Substitutions in a minibinder against a cytochrome c domain-containing protein

The starting design was a helical minibinder of 94 residues, modelled against a cytochrome c domain-containing protein from the FCB group of bacteria. All structures and binding outcomes described here were computed, and none was measured in an assay.

Target sequence: MRLGIIFAAALAMGAGCGDSEETERSAREEAVVRGKALYARYGCAVCHGPEGRGDGPVARSMKPPPRDFRDATAFENGRSLGAISETIRVGVMNKGVGMPGYPHIPEEERRAIGAYVASLVSRFDG

Starting binder sequence: MEEIFRAIRKVFFKHFPPEQHPPFDIVMAFIKQNFKNNPDEVDEDLQKEVLKDLADFLVEMYKQYLADIGEPDDLEAIEEVKEDFAAVKDLISQ

Backbone model:
Amino acid sequence: MRLGIIFAAALAMGAGCGDSEETERSAREEAVVRGKALYARYGCAVCHGPEGRGDGPVARSMKPPPRDFRDATAFENGRSLGAISETIRVGVMNKGVGMPGYPHIPEEERRAIGAYVASLVSRFDG
Amino acid sequence: MEEIFRAIRKVFFKHFPPEQHPPFDIVMAFIKQNFKNNPDEVDEDLQKEVLKDLADFLVEMYKQYLADIGEPDDLEAIEEVKEDFAAVKDLISQ
């Protein structure tokens, strides 16, 4: 009778190297969670709203109005994490109109914010 | 209106950690510039309403900050930030 054999079978069942696809999915999910926290922390929600709908407390005084991230056209420079990160760094300004840049936010954090906002895109109804 | 912006900043800097101060200054400067750029559509009454809404939102933002650092039930800290932003809202209403 032997518990050691049972434990060895259990170890063989689950002891493998991490699944790289599962590891990458978990990393993306963690980036979205971290990105939502950073989005709130850095004040993006003041304009864009707590869920990125363009409905923040100051939105009705903004010209142009803040982007609604559920709408894929909100991502003029594309939806890759690198593109969103660069947009956050430099802003979208035209003759003093648009969104300011945040060059002081580290790239890793800008990419996490990008993961969150990209996760909000909806197909039709926003 | 400058007095109101200074009061909001003072309360924010008092309660929020220093790493959030530069991003906040950028946001506030952008709001101020947007008010200046649209004076006919964003009159003083709307500006005051928006800044009161902002003060309420900053209390909620602070609660989220407390949750993020594992202190979501620090009722004393929450009451203090509520009191400070309530005083800002009173200033706005003068």

The binder met a loop-rich surface mainly through its second and third helices. On helix 2, Pro23, Ile26, Val27 and Phe30 lay across a patch that included target Tyr42, Val46, Met62, Pro100, Tyr102 and His104. On helix 3, Val50, Leu54 and Phe57 covered target Ala45, Val46, Pro57 and Val58, while Glu49 and Asp53 formed salt bridges with target Arg60. Each variant was made from the running best, initially this design, and compared with it.

With F57V installed, the design was predicted to be an inferior binder. Phe57, on helix 3, had spanned target Ala45, Val46 and Pro57, whereas valine reached only the proline. The short, branched side chain probably left this nonpolar patch underfilled, and new hydrogen bonds from binder Asn34 to target Ser61 did not compensate.

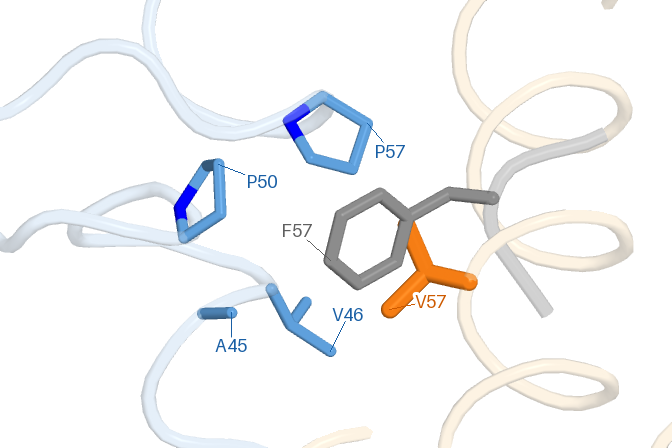
F57V beside target Ala45, Val46, Pro50 and Pro57, with the old side chain gray, the new one orange and target residues blue. These views use one predicted model apiece and draw its polar contacts as dashes; the text goes by what most predictions agree on, which may be fewer bonds.

The D53S variant, set against the running best, was an equivalent binder in the models. Serine gave up the salt bridge from helix 3 to target Arg60 and only grazed target Pro57. Binder Glu49 still paired with that arginine, which may explain the tolerance.

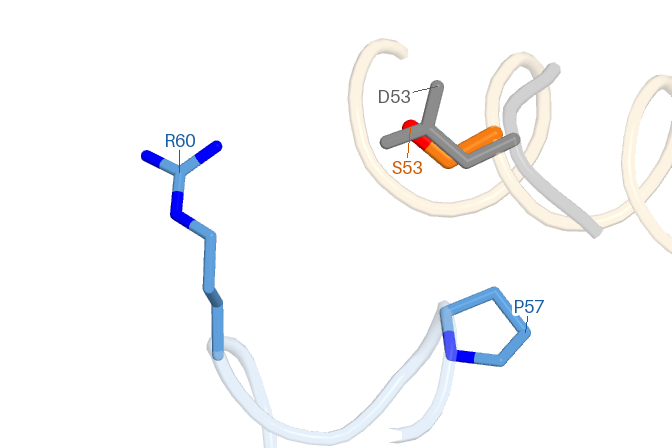
D53S with target Pro57 and Arg60.

The binder bearing F57Y was expected to hold the target about as tightly as the running best. Tyrosine lost contact with target Ala45 but stayed against Val46 and Pro57, suggesting that the aromatic ring preserved the packing that mattered.

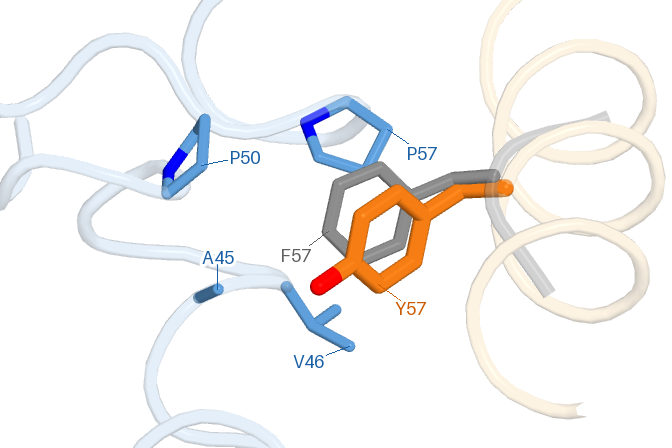
F57Y with target Ala45, Val46, Pro50 and Pro57.

Together, F30Y, I31A and F57E hindered predicted binding. Tyr30 kept the phenylalanine's contacts and added a hydrogen bond to the backbone of target Gly98. However, Ala31 scarcely reached target Val58, and Glu57 retained only target Pro57, bringing a charge to a nonpolar patch. Either loss of packing could have been responsible.

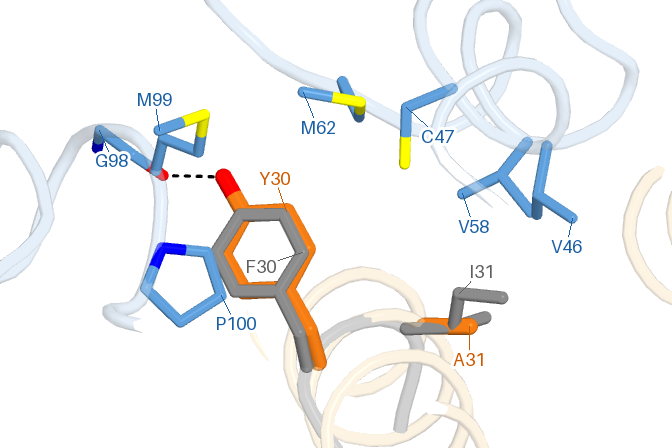
F30Y and I31A near target Val46, Val58, Met62, Gly98 and Pro100.

Computationally, the binder carrying N34D, N37R and F57V bound unfavorably compared with the running best. On helix 2, Asp34 exchanged a hydrogen bond to the backbone of target Lys63 for one to Ser61, and Arg37 stayed at the margin near target Gly96 and Val97. Val57 again lost target Ala45 and Val46, and its earlier result alone could account for the decline.

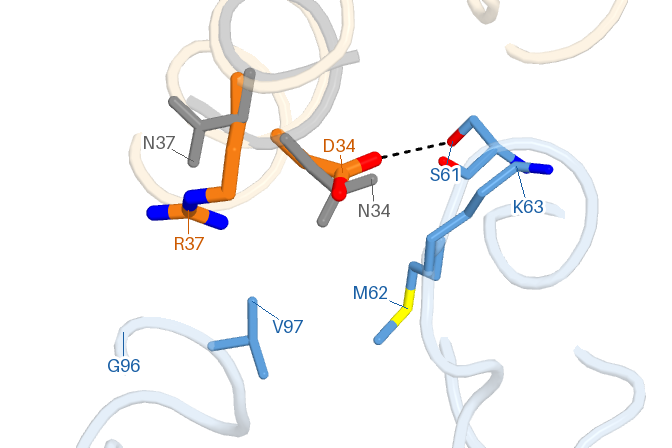
N34D and N37R with target Ser61, Met62, Lys63, Gly96 and Val97.

After I26Q and N34Q, predicted affinity held. Gln26, on helix 2, stayed against target Pro100 and Tyr102, lost His104 and hydrogen-bonded to the backbone of Gly101. Gln34 lost the bond to target Lys63 and made only glancing contact. The changes may have offset each other, or each may have mattered little.

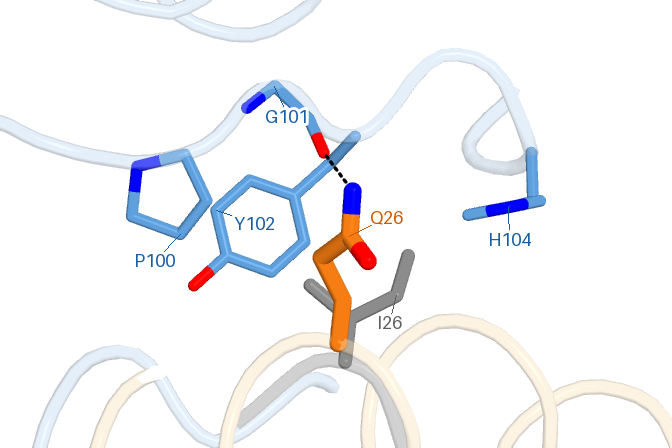
I26Q with target Pro100, Gly101, Tyr102 and His104.

With F30V installed, the design was modelled as an equivalent binder. The phenylalanine on helix 2 had covered target Met62, Gly98 and Pro100, and valine kept only the proline. Despite its broad footprint, the ring appeared to contribute little net benefit.

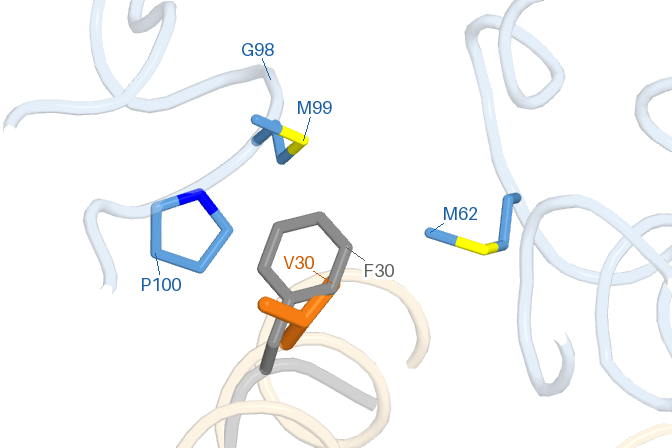
F30V with target Met62, Gly98, Met99 and Pro100.

The E19Q variant was likewise predicted to match the running best. Both glutamate and glutamine at this helix 2 position merely brushed target Tyr42, so the charge that was removed had no evident partner to lose.

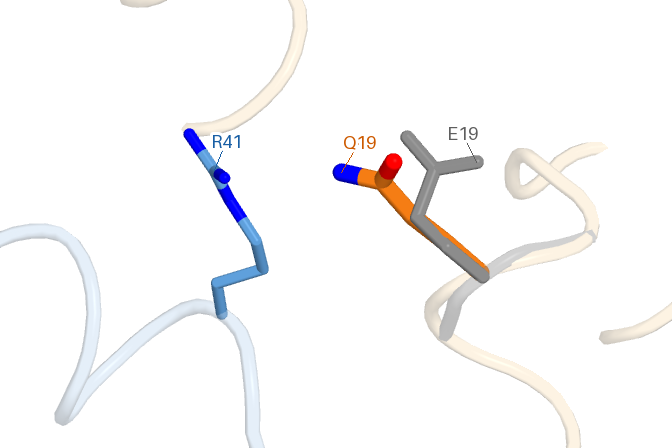
E19Q with target Arg41.

The binder bearing Q20R, L46T and F57Q was expected to hold the target far more loosely. Arg20, on helix 2, brought a positive charge close to target Arg41, and Thr46, on helix 3, lost the leucine's contact with target Arg60. Gln57 hydrogen-bonded to the backbone of target Ala45 and Val46 but lacked the ring's nonpolar surface. Repulsion and poorer packing may both have contributed.

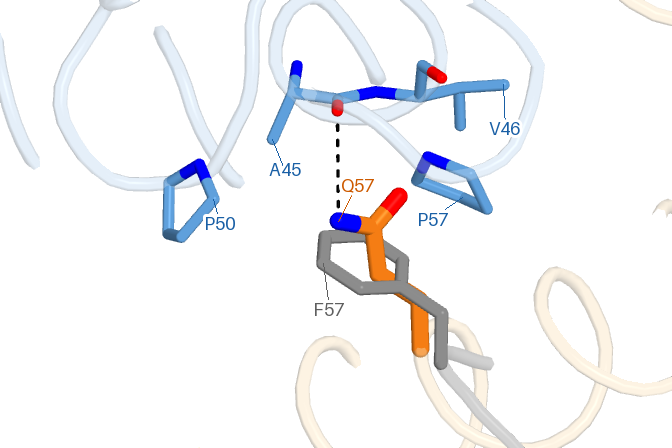
F57Q with target Ala45, Val46, Pro50 and Pro57.

For this binder, F30A was neutral for predicted binding. Like valine, alanine retained target Pro100 while losing Met62 and Gly98. That a methyl group sufficed strengthened the inference that position 30 did not need bulk.

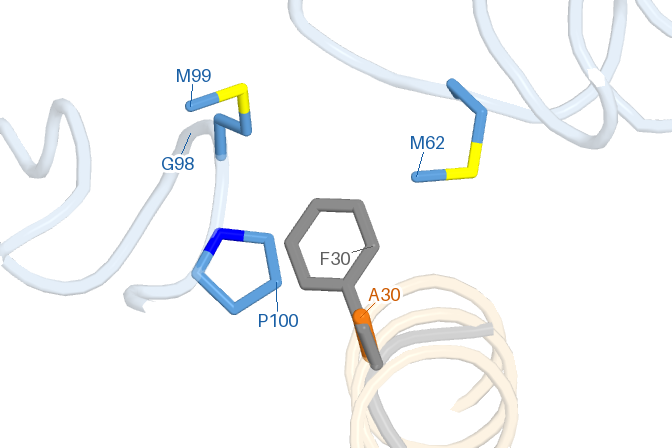
F30A with target Met62, Gly98, Met99 and Pro100.

Computationally, the binder carrying N34I and F57Q bound very unfavorably compared with the running best. Ile34 rested against target Ser61 and Met62, but its side chain could not hydrogen-bond to Lys63. Gln57 touched the same target residues as phenylalanine and bonded to the Val46 backbone. The drop in both Gln57 variants suggested that an amide was a poor replacement for the ring, although it was never tested alone.

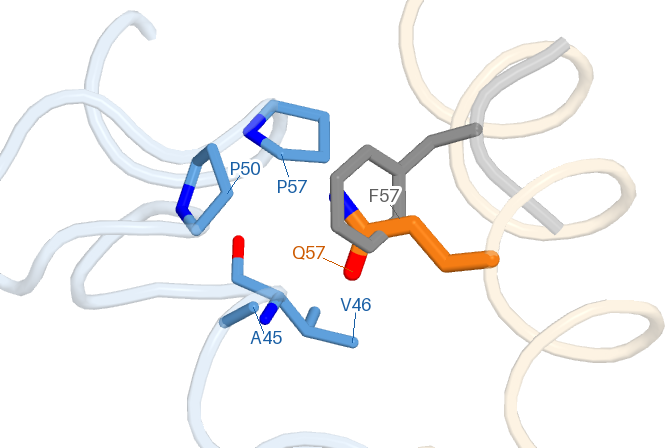
F57Q, in the variant that also carried N34I, with target Ala45, Val46, Pro50 and Pro57.

As a result of F30N and D68E, predicted affinity increased, and this variant became the running best. Asn30 kept only the contact with target Pro100. On helix 3, Asp68 had hardly reached target Arg41, whereas glutamate, longer by a methylene group, formed a salt bridge with it. That bridge was a plausible source of the gain, but the substitutions were not separated.

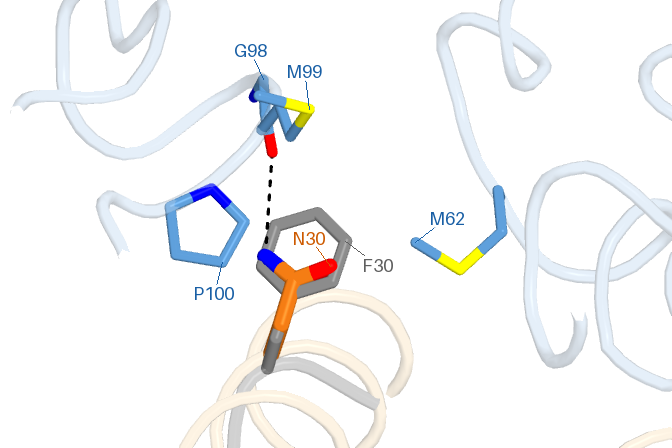
F30N with target Met62, Gly98, Met99 and Pro100.

With F35L and E68H installed, the design was predicted to be an inferior binder. Leu35, on helix 2, largely withdrew from target Ser61, and His68 lost the salt bridge to target Arg41. Histidine is mostly uncharged at neutral pH and cannot replace a carboxylate, though the smaller side chain at position 35 may also have been costly.

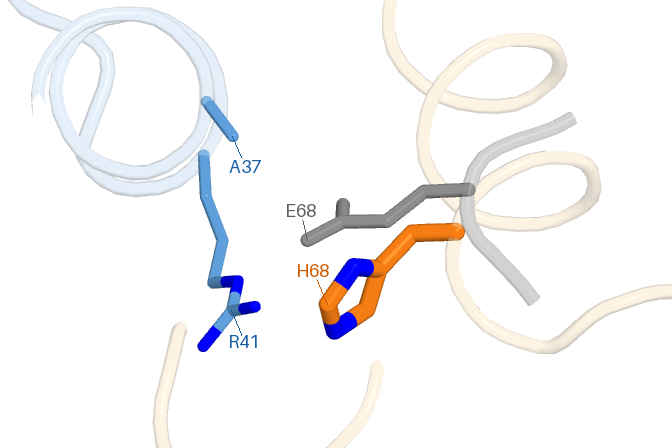
E68H with target Ala37 and Arg41.

The V27I variant, set against the running best, was a stronger binder in the models and was carried forward. Isoleucine kept the valine's contacts with target Val46 and Tyr102 and also reached Gly43. The extra carbon probably filled space beside the glycine while preserving the branched, nonpolar character of this helix 2 position.

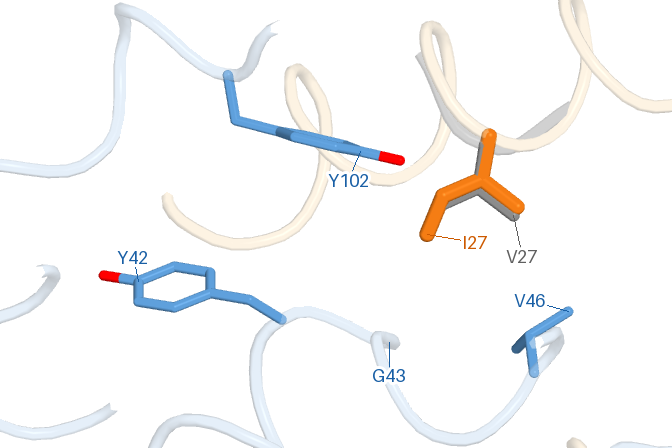
V27I with target Tyr42, Gly43, Val46 and Tyr102.

The binder bearing N30Q, N34F and F57R was expected to hold the target far more loosely. It could not be placed reliably, so its contacts were unknown. In the running best, Asn30 now hydrogen-bonded to the backbone of target Gly98, and Asn34 to that of Lys63. Disturbing these bonds and putting a charge in place of Phe57 were all possible causes.

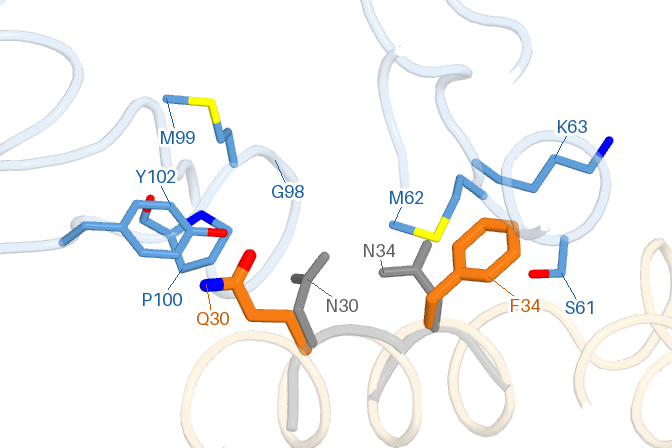
N30Q and N34F, with the variant laid onto the earlier design's pose, near target Ser61, Met62, Lys63, Gly98 and Pro100.

Together, E49D and V50I were neutral for predicted binding. The shorter Asp49 lost its salt bridge to target Arg60, while Ile50 added contact with that arginine and kept target Val58 and Ser61. Binder Asn34, Asn37 and Asn38 also rearranged their contacts. Better packing may have balanced the lost bridge.

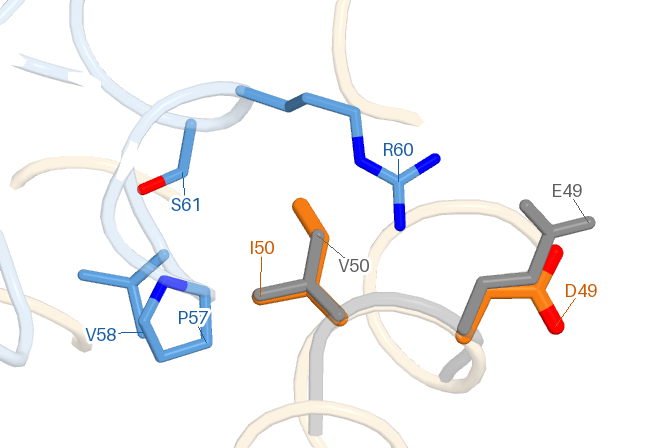
V50I and E49D with target Pro57, Val58, Arg60 and Ser61.

Computationally, the binder carrying Q20M bound comparably to the running best. Methionine lay against target Arg41 as glutamine had, but without its hydrogen bond to the backbone. That bond therefore seemed dispensable when a neutral side chain of similar length remained.

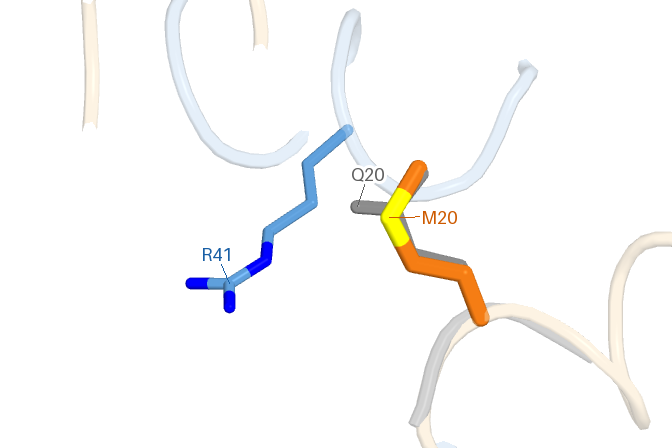
Q20M with target Arg41.

As a result of P23S, E41Q and V50I, predicted affinity increased, giving a new running best. Ser23 kept the contact with target Tyr42, added Tyr102 and hydrogen-bonded to His104 through both side chain and backbone. Unlike proline, serine offers a hydroxyl and a backbone NH. Gln41, in a binder loop, remained only loosely near target Lys63, and Ile50 again reached target Arg60, this time with binder Glu49 intact. Ser23 and Ile50 were the likelier contributors, but neither was isolated.

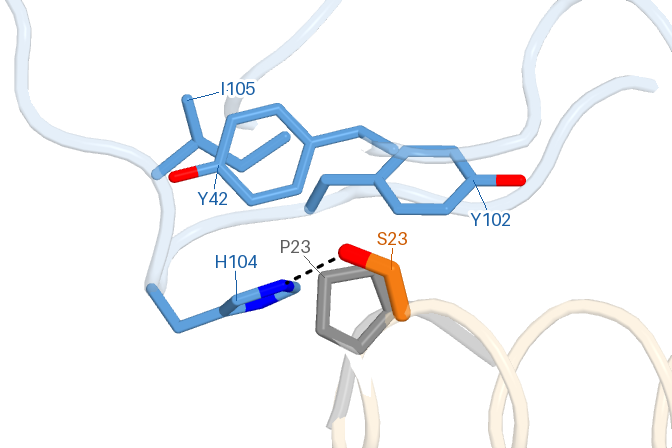
P23S with target Tyr42, Tyr102, His104 and Ile105.

With I27Y and N37E installed, the design was modelled as an equivalent binder and was not carried forward. Tyr27 kept target Gly43 and Val46 but lost Tyr102. Glu37 traded a hydrogen bond to the backbone of target Gly96 for contact with Val97. The pair thus rearranged contacts without evident benefit.

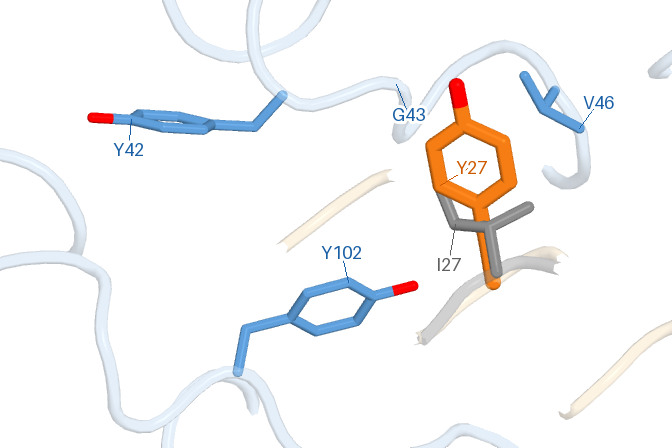
I27Y with target Tyr42, Gly43, Val46 and Tyr102.

The best design overall combined P23S, V27I, F30N, E41Q, V50I and D68E. It was predicted to bind far better than the starting design, and its interface was modelled with confidence.

Final binder sequence: MEEIFRAIRKVFFKHFPPEQHPSFDIIMANIKQNFKNNPDQVDEDLQKEILKDLADFLVEMYKQYLAEIGEPDDLEAIEEVKEDFAAVKDLISQ

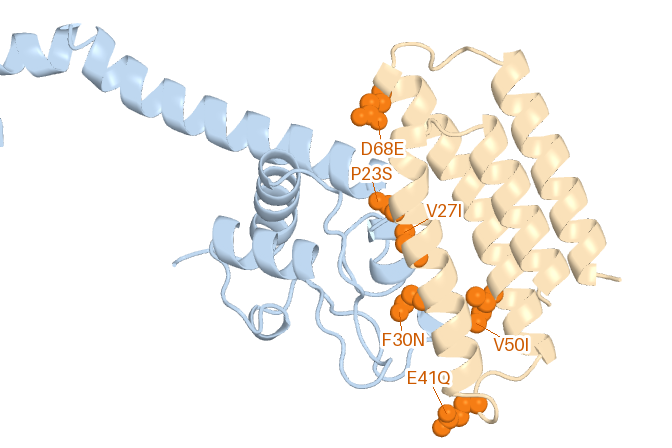
The final complex, with the target pale blue, the binder pale orange and side chains that differ from the start as orange spheres.

Overall, the predictions favored nonpolar packing around target Val46, Pro57 and Val58. Binder position 57 called for an aromatic ring, either phenylalanine or tyrosine, and isoleucine outperformed valine at position 27. Ile31, Ile50 and Leu54 completed this surface, although their individual contributions were not established. Around it, the favored designs carried polar side chains able to reach specific partners: Ser23 for target His104, Glu68 for target Arg41, and Glu49 and Asp53 for target Arg60. Asp53 was dispensable while Glu49 remained. Position 30 tolerated small residues, with asparagine able to bond to the backbone of target Gly98, and positions 19 and 20 accepted neutral replacements.

The predictions argued most consistently against small, charged or amide side chains at binder position 57, even when these formed new hydrogen bonds. On the weaker evidence of combined substitutions, they also disfavored a positive charge beside target Arg41, loss of the acid at binder position 68, and large nonpolar residues at binder position 34.